A helical minibinder against a ChsH2 OB-fold protein

The starting design is a 75-residue minibinder of two helices joined by a long loop. It lies across the strands of its target, a ChsH2 C-terminal OB-fold domain-containing protein from Leptospiraceae, with its own loop resting against the loops at one edge. All structures and binding effects described here are computed, and none has been measured.

Target sequence: MNTSGELGRTIPAVKCKDCGTPHPKGIAACPACGSMNLEDYEARGTGAIYTYSVNTFVPMGKHKARAPYCMAVVETDDKMRITAIVEMPDANTAKIGDKVQFKAYEDKLTPIFERV

Starting binder sequence: AKRIKIKKLKKNLKLIKQQFKDFKKQKKLYKRVSKDRPPKYYKDKDFDLDDYQDQINSLINMIITTYKKIIILLQ

In silico complex, binder last:
């Protein structure tokens, strides 16, 4: 069997040229320092759940059919914090510190990770 | 103990609230700049306010859930 695909995919992101802080895409100005001086950055696609919630009842939004699902703030290995859906067999087993790998953006701004 | 769990939840809540505030600020900024001169990272006009709202809604849900956990522990 092919073992490719286990290499960490990078996350298309941005980096502030003034303070050096990496950020998810979808920003117009650096949340850390306010600068609009941003450059393309490929963030590390591996990291861990920093905090999370399991959405069991979602009456609004396009993700209601996913319930129950884990929405988390993921901290990547290069210290970027990104709010994402984390896929796993049972969302109720999610915990802080679970290792995750970036899968893809769903739509344009919704990052999807999977628990490793 | 409950006090340690509440302290951790409050720390997490602060982080989630900051992300929420940042995304709301970014939505407002994007709305303004996309009318005049979109930033170079937003060349496609179809990258729209609905995408920001989805992230904001997710953060609202996380905030609510974290508050509920704290309230339960305070009872």

In the binder's first helix, N12, L15 and I16 meet target Y50 and T51. Loop residues Y42 and F47 lie along the target stretch from G26 to A28, and the second helix sets M62 against target Y52, S53, M71 and A72. Each trial makes substitutions in the binder and is compared with the parent, the best design up to that point.

Trial 1 makes Y41R in the loop, which is predicted to be harmless. The tyrosine lies against target V14 and L38. Arginine keeps V14, leaves L38 and forms a salt bridge with target D40, perhaps an even exchange. The parent is unchanged.

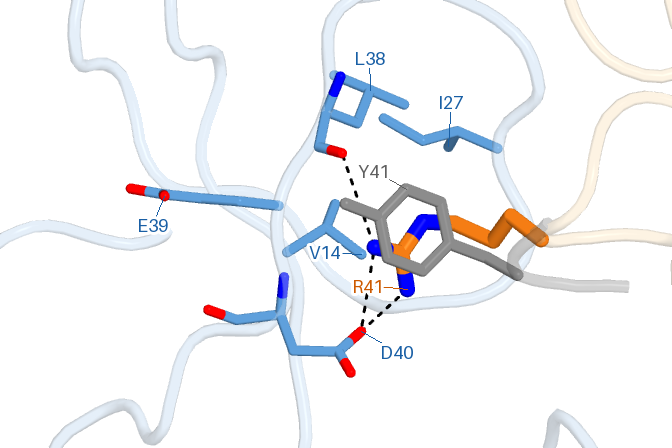
Y41R near target V14, L38 and D40, with the old side chain gray, the new one orange and target residues blue. In every panel, a dashed line is a polar contact in that particular model; some don't hold up in repeat predictions, and the text doesn't count them.

Trial 2 combines N12Q, K40M, F47W and Q55A, and ranks lower. In the parent, N12 hydrogen-bonds to target T51, Q55 bonds to the backbone of target L109, and F47 sits against target G26, K108 and L109; K40 has no regular partner. The variant cannot be placed reliably, so the cause stays open, and it is dropped.

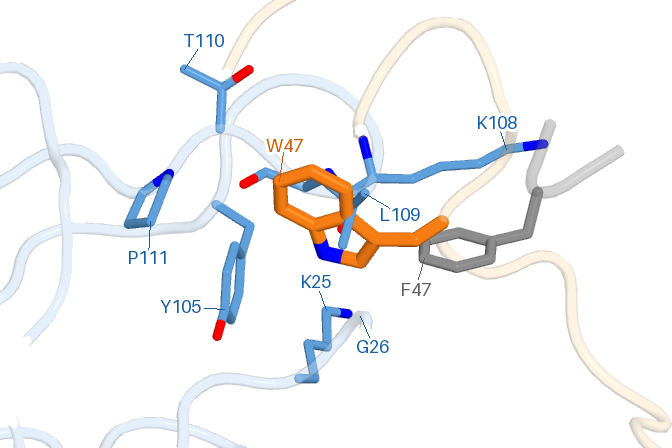
F47W, overlaid on the parent's pose, beside target G26, K108 and L109.

Trial 3 pairs Y41R with F47L and ranks level with the parent, which stays. Here R41 keeps target V14 and L38 and bonds to the backbone of target I27. Leucine retains the contacts of F47 with target K108 and L109 but not G26, suggesting that an aromatic ring is not essential there.

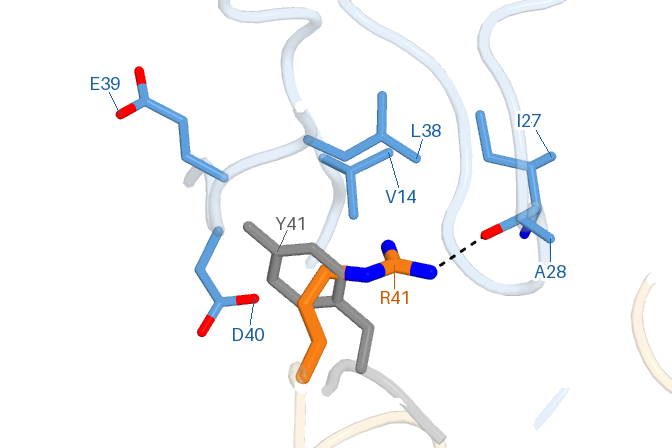
Y41R among target V14, I27 and L38.

Trial 4 introduces Q19E in the first helix and is predicted to boost binding greatly. The glutamine only grazes target R81 and T83, whereas glutamate lies against target V73 and forms a salt bridge with R81. The two side chains are nearly the same shape, so the charge is the likely cause. The pose also shifts: binder K11 reaches target I96 and binder N12 meets target Y52, while binder Q26 leaves target I27 and A28. This variant becomes the parent.

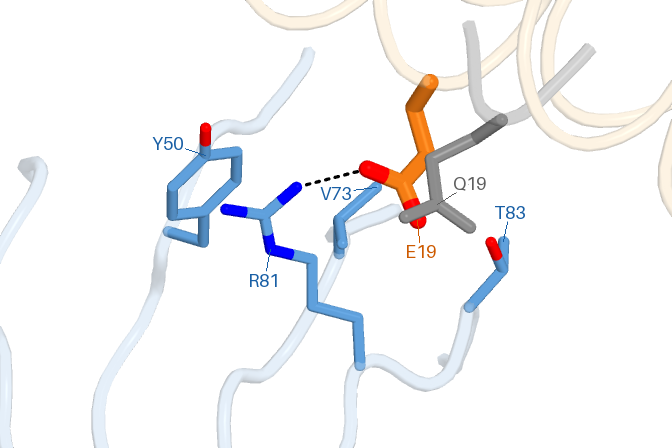
Q19E with target Y50, V73, R81 and T83.

Trial 5, E19D with D46N, ranks far lower and is discarded. No dependable pose emerges. Loop residue D46 only brushes target G26 in the parent, so suspicion falls on the aspartate at 19, which keeps the charge but may be too short to reach target R81. The pairing leaves this unproven.

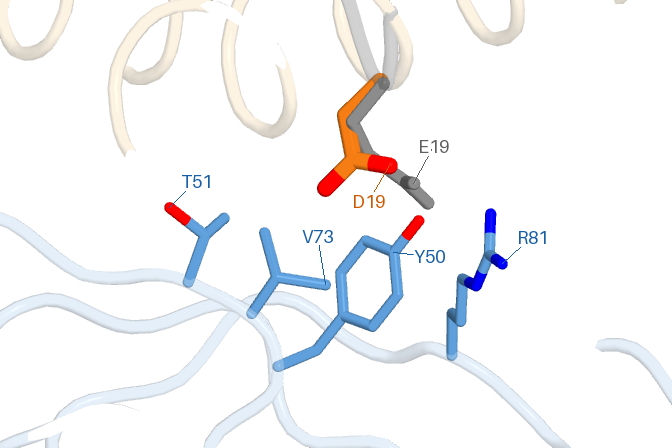
E19D, superposed on the parent's pose, near target V73 and R81.

Trial 6 brings Y30D, D51E, Q55A and K69I, together predicted to be very harmful. In the parent, Y30 touches target A28, D51 touches target L109, Q55 skims target T83, and K69 bonds to the backbone of target V54. Isoleucine cannot supply that side-chain bond, but the variant's placement is too uncertain to assign blame. The parent stands.

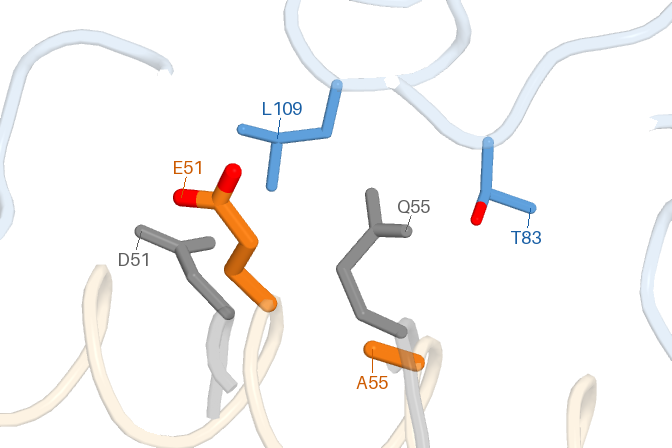
D51E and Q55A, overlaid on the parent's pose, near target L109 and T83.

Trial 7 makes N61D and T65N in the second helix, and ranks higher. N61 has no lasting contact, but aspartate lies against target V58 and M60 and bonds to the backbone of M60 and G61. T65 only skirts the target, while asparagine bonds to target N55 and T56 and to the backbone of T56 and F57. Binder I64 also gains target F57. A carboxylate accepts hydrogen bonds from backbone NH groups, and an amide can both donate and accept, which plausibly suits this loop. The pair shares the credit and is carried forward.

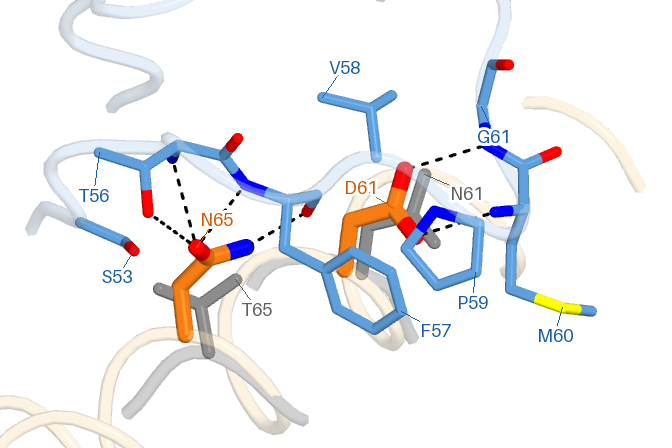
N61D and T65N along the target loop from T56 to G61.

Trial 8, with L59Y, D61W, N65T and K69E, is predicted to diminish binding sharply. Y59 gains a hydrogen bond to target T83 and W61 touches target P59, but the backbone bonds made from positions 61, 65 and 69 all disappear. Threonine keeps only the bond to target N55, and binder N57, I60 and I64 lose their contacts with target M60 or F57. The added bulk apparently cannot replace the polar network, and the parent is kept.

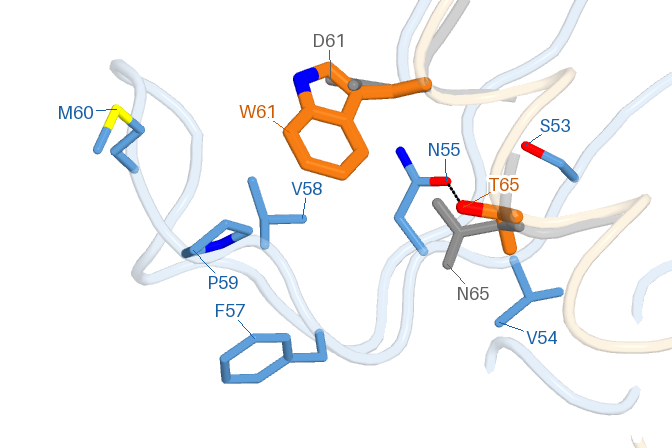
N65T and D61W near target N55, F57, P59 and M60.

Trial 9 joins R37A to N65D and ranks much lower. Alanine in the binder loop gives up most of the contact with target M36. D65 still bonds to the backbone of target T56 and F57, but loses the bonds to the N55 and T56 side chains and the packing against F57. The site may need the amide's hydrogen-bond donor, although R37A could contribute. Neither is retained.

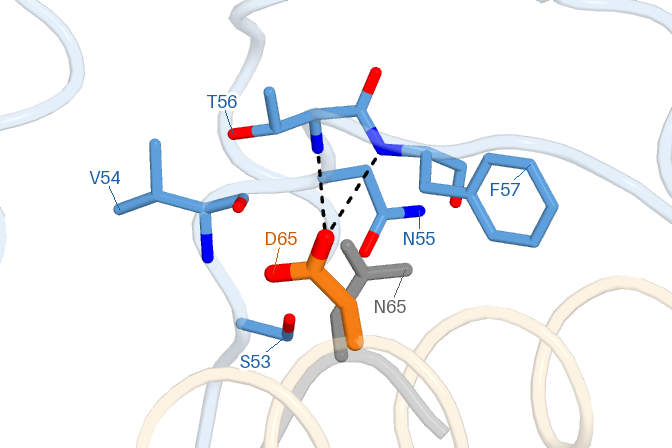
N65D beside target N55, T56 and F57.

Trial 10 tests K69L alone, and it is predicted to be harmful. Lysine bonds to the backbone of target V54, whereas leucine merely grazes V54 and F57. Binder N65 and I72 gain contacts nearby, while distant loop residues D46 and F47 lose some. The result suggests that position 69 needs a donor, which the isoleucine and glutamate tried earlier also lack. K69 stays.

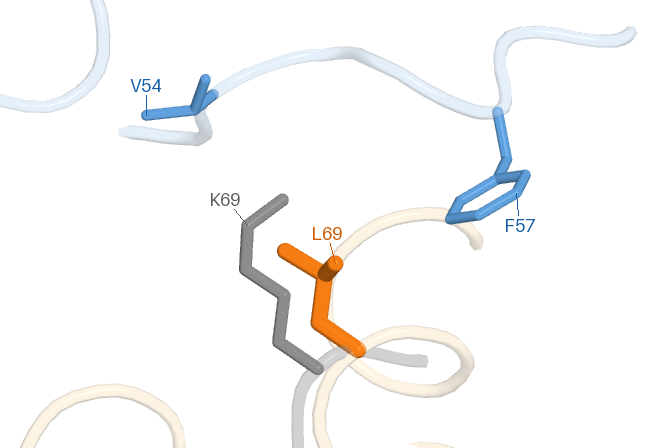
K69L next to target V54 and F57.

Trial 11 combines Q26Y, D51L, N57Y and S58N, and the set is predicted to be helpful. Q26 touches only target P31, but tyrosine spreads across target H23, I27 and P31 and hydrogen-bonds to H23. L51 trades the aspartate's salt bridge with target K108 for nonpolar contact with target K25, keeping L109. Y57 still rests on target M60, and N58 meets target M71 more fully than serine does. Binder K45 gains a salt bridge with target D40, though D46 and F47 lose backbone bonds. Broader packing may explain the gain, but no substitution is isolated. All four enter the parent.

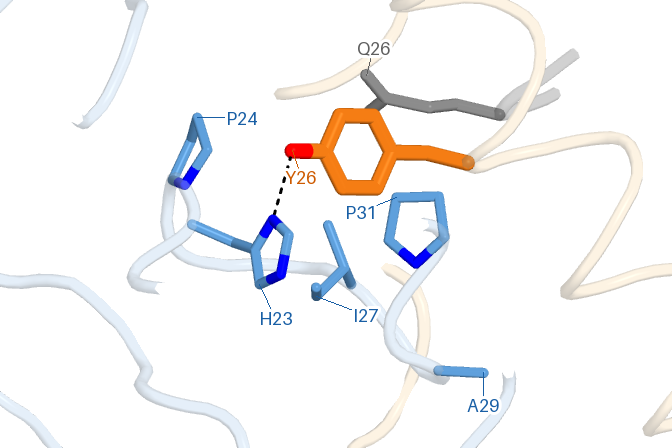
Q26Y against target H23, I27 and P31.

Trial 12 makes K45V and F47Y in the loop, and ranks lower. Valine loses the lysine's contact with target L38 and its salt bridge to target D40. Y47 lies closer against target G26 and L109 than the phenylalanine does, but binder Y26 parts from target H23, and binder E19 packs less closely with target R81. The parent remains.

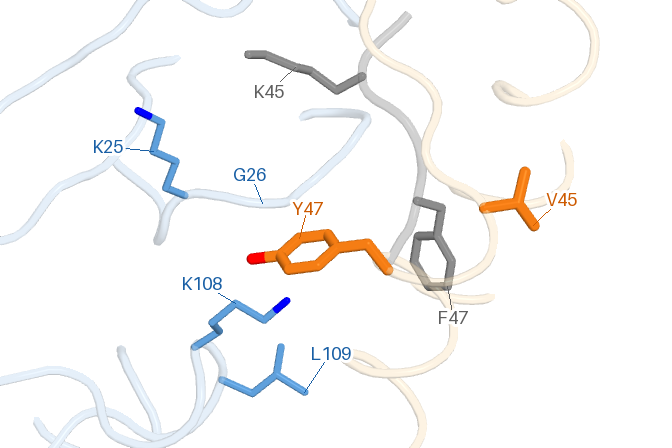
F47Y and K45V, with the parent laid onto the new pose, and target K25, G26, K108 and L109.

Trial 13, made of Y26A, K43R, K45I and Q55E, is predicted to diminish binding. Alanine keeps only target P31 of the tyrosine's partners. I45 leaves target L38 and D40, and E55 loses the glutamine's bond to the backbone of target T83, probably for want of a donor. Position 43 stays clear of the target either way. Any of these losses could matter, and the variant is set aside.

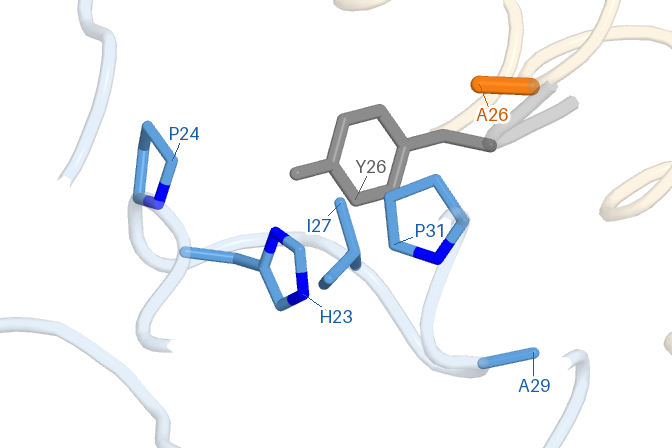
Y26A facing target H23, I27 and P31.

Trial 14 takes F47Y by itself, and it ranks lower. Where phenylalanine only skims target G26 to A28, tyrosine meets G26 and L109 and bonds to the backbone of target K108. Yet binder Y26 again loses target H23, and binder K45 loses its salt bridge. A local gain thus seems to disturb the fit elsewhere, which could also account for trial 12. F47 is retained.

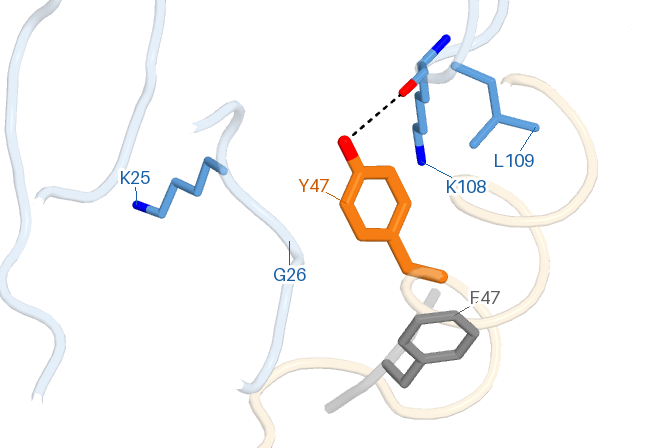
F47Y near target G26, K108 and L109, with the parent superposed on the new pose.

Trial 15 applies P38W, F47S, N58M and L59S, and is predicted to be strongly harmful. W38 loses the proline's faint contact with target M36, and S47 hardly reaches target L109. M58 adds target T83 to M71, but S59 gives up the leucine's hold on T83. The pose moves, and binder N12 loses its bonds to target T51 and Y52. Shrinking two hydrophobic side chains may unseat the binder, though the effects cannot be separated. The parent is kept.

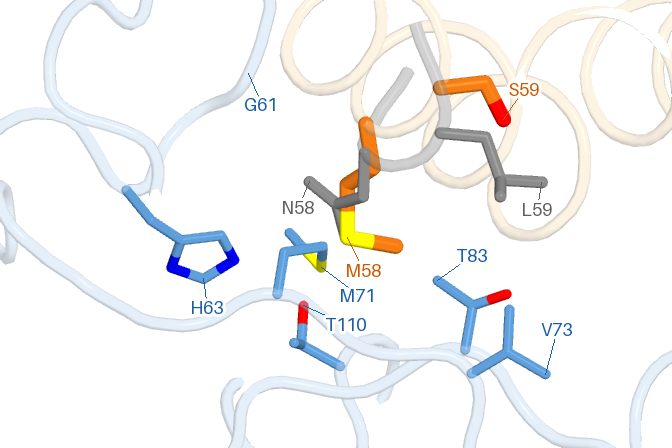
N58M and L59S near target M71, V73 and T83.

Trial 16, K68Y near the end of the second helix, is predicted to be harmless. Both side chains lie against target F57, and binder D61 and I64 pick up target P59. The lysine's hydrocarbon stem may already provide what the ring offers. The substitution is not adopted.

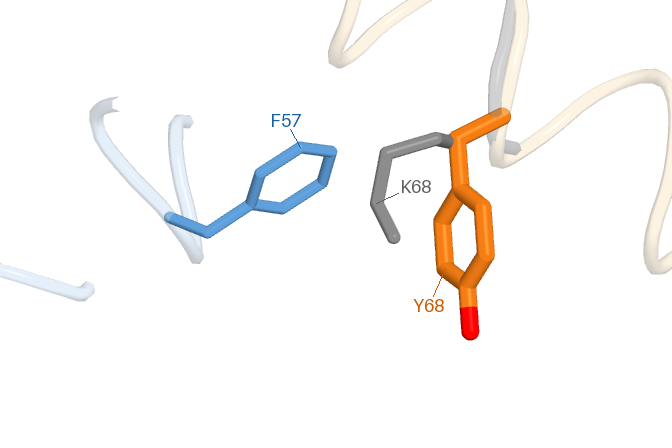
K68Y beside target F57.

Trial 17 makes D54E and ranks about the same as the parent, which stays. Both acids touch target L109 and T110 and hydrogen-bond to T110. The longer glutamate adds a bond to target H63, while the bridge from binder K45 to target D40 is lost. Either these changes cancel or neither counts for much.

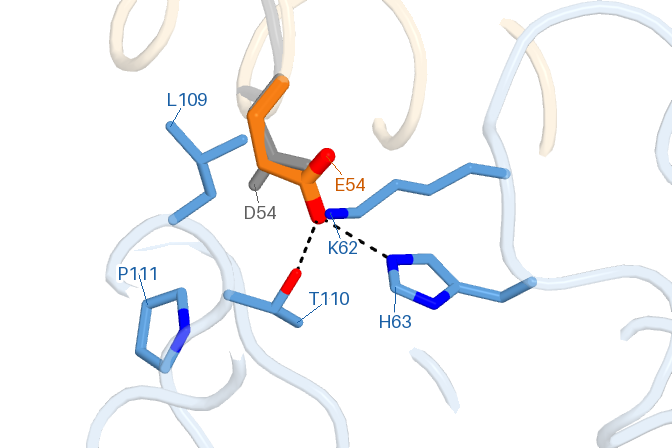
D54E among target H63, L109 and T110.

Trial 18 combines E19G, L51D, D54E and N58L, and ranks far lower. D51 leaves target L109 and forms a salt bridge with target K25, E54 forms one with target K62, and L58 reaches target T83 as well as M71. Glycine, however, removes the contacts of E19 with target V73 and R81, and tends to destabilize a helix. Given trial 4, that is the likeliest cause, and the new charge pairs do not compensate. The variant is dropped.

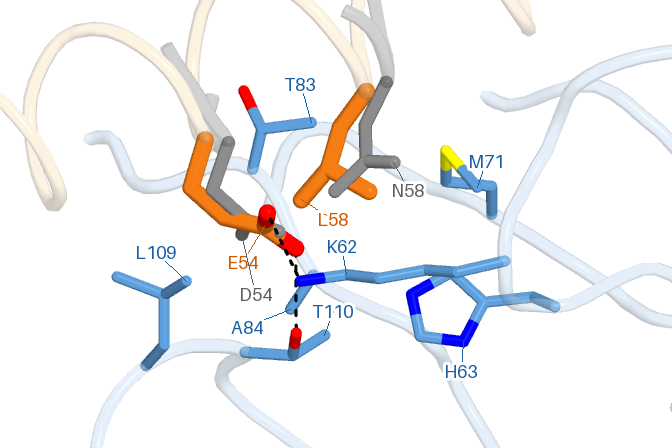
D54E and N58L with target K62, M71, T83, L109 and T110.

The best design overall comes from trial 11 and carries Q19E, Q26Y, D51L, N57Y, S58N, N61D and T65N. It ranks far higher than the start, and its interface is predicted with confidence.

Final binder sequence: AKRIKIKKLKKNLKLIKQEFKDFKKYKKLYKRVSKDRPPKYYKDKDFDLDLYQDQIYNLIDMIINTYKKIIILLQ

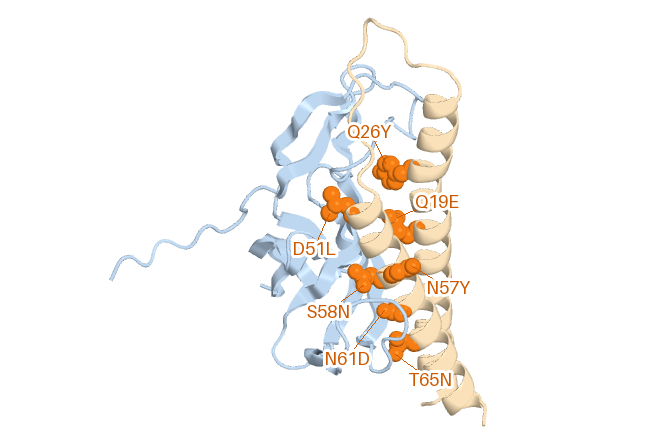
The final complex, with the target pale blue, the binder pale orange and side chains that differ from the start as orange spheres.

On this target, the predictions most clearly favor a glutamate at binder position 19, paired with target R81. Along the target stretch from V54 to G61 they favor polar side chains that bond to the backbone: aspartate at 61 and asparagine at 65, which arrive together, and lysine at 69. Tyrosine at 26, over target H23, I27 and P31, belongs to a favored set with L51, Y57 and N58. Binder N12, L15, I16 and M62 cover the target strand from Y50 to S53 in the final model, although only N12 is ever varied, and never alone.

Binder positions 41, 54 and 68 tolerate the alternatives tried without predicted gain. The predictions disfavor leucine at 69 and tyrosine at 47 and, less certainly because other substitutions accompany them, shortening E19, replacing the amide at 65 or shrinking Y26 and L59. They favor keeping the contacts at both ends of the interface intact over adding a bond that disturbs them.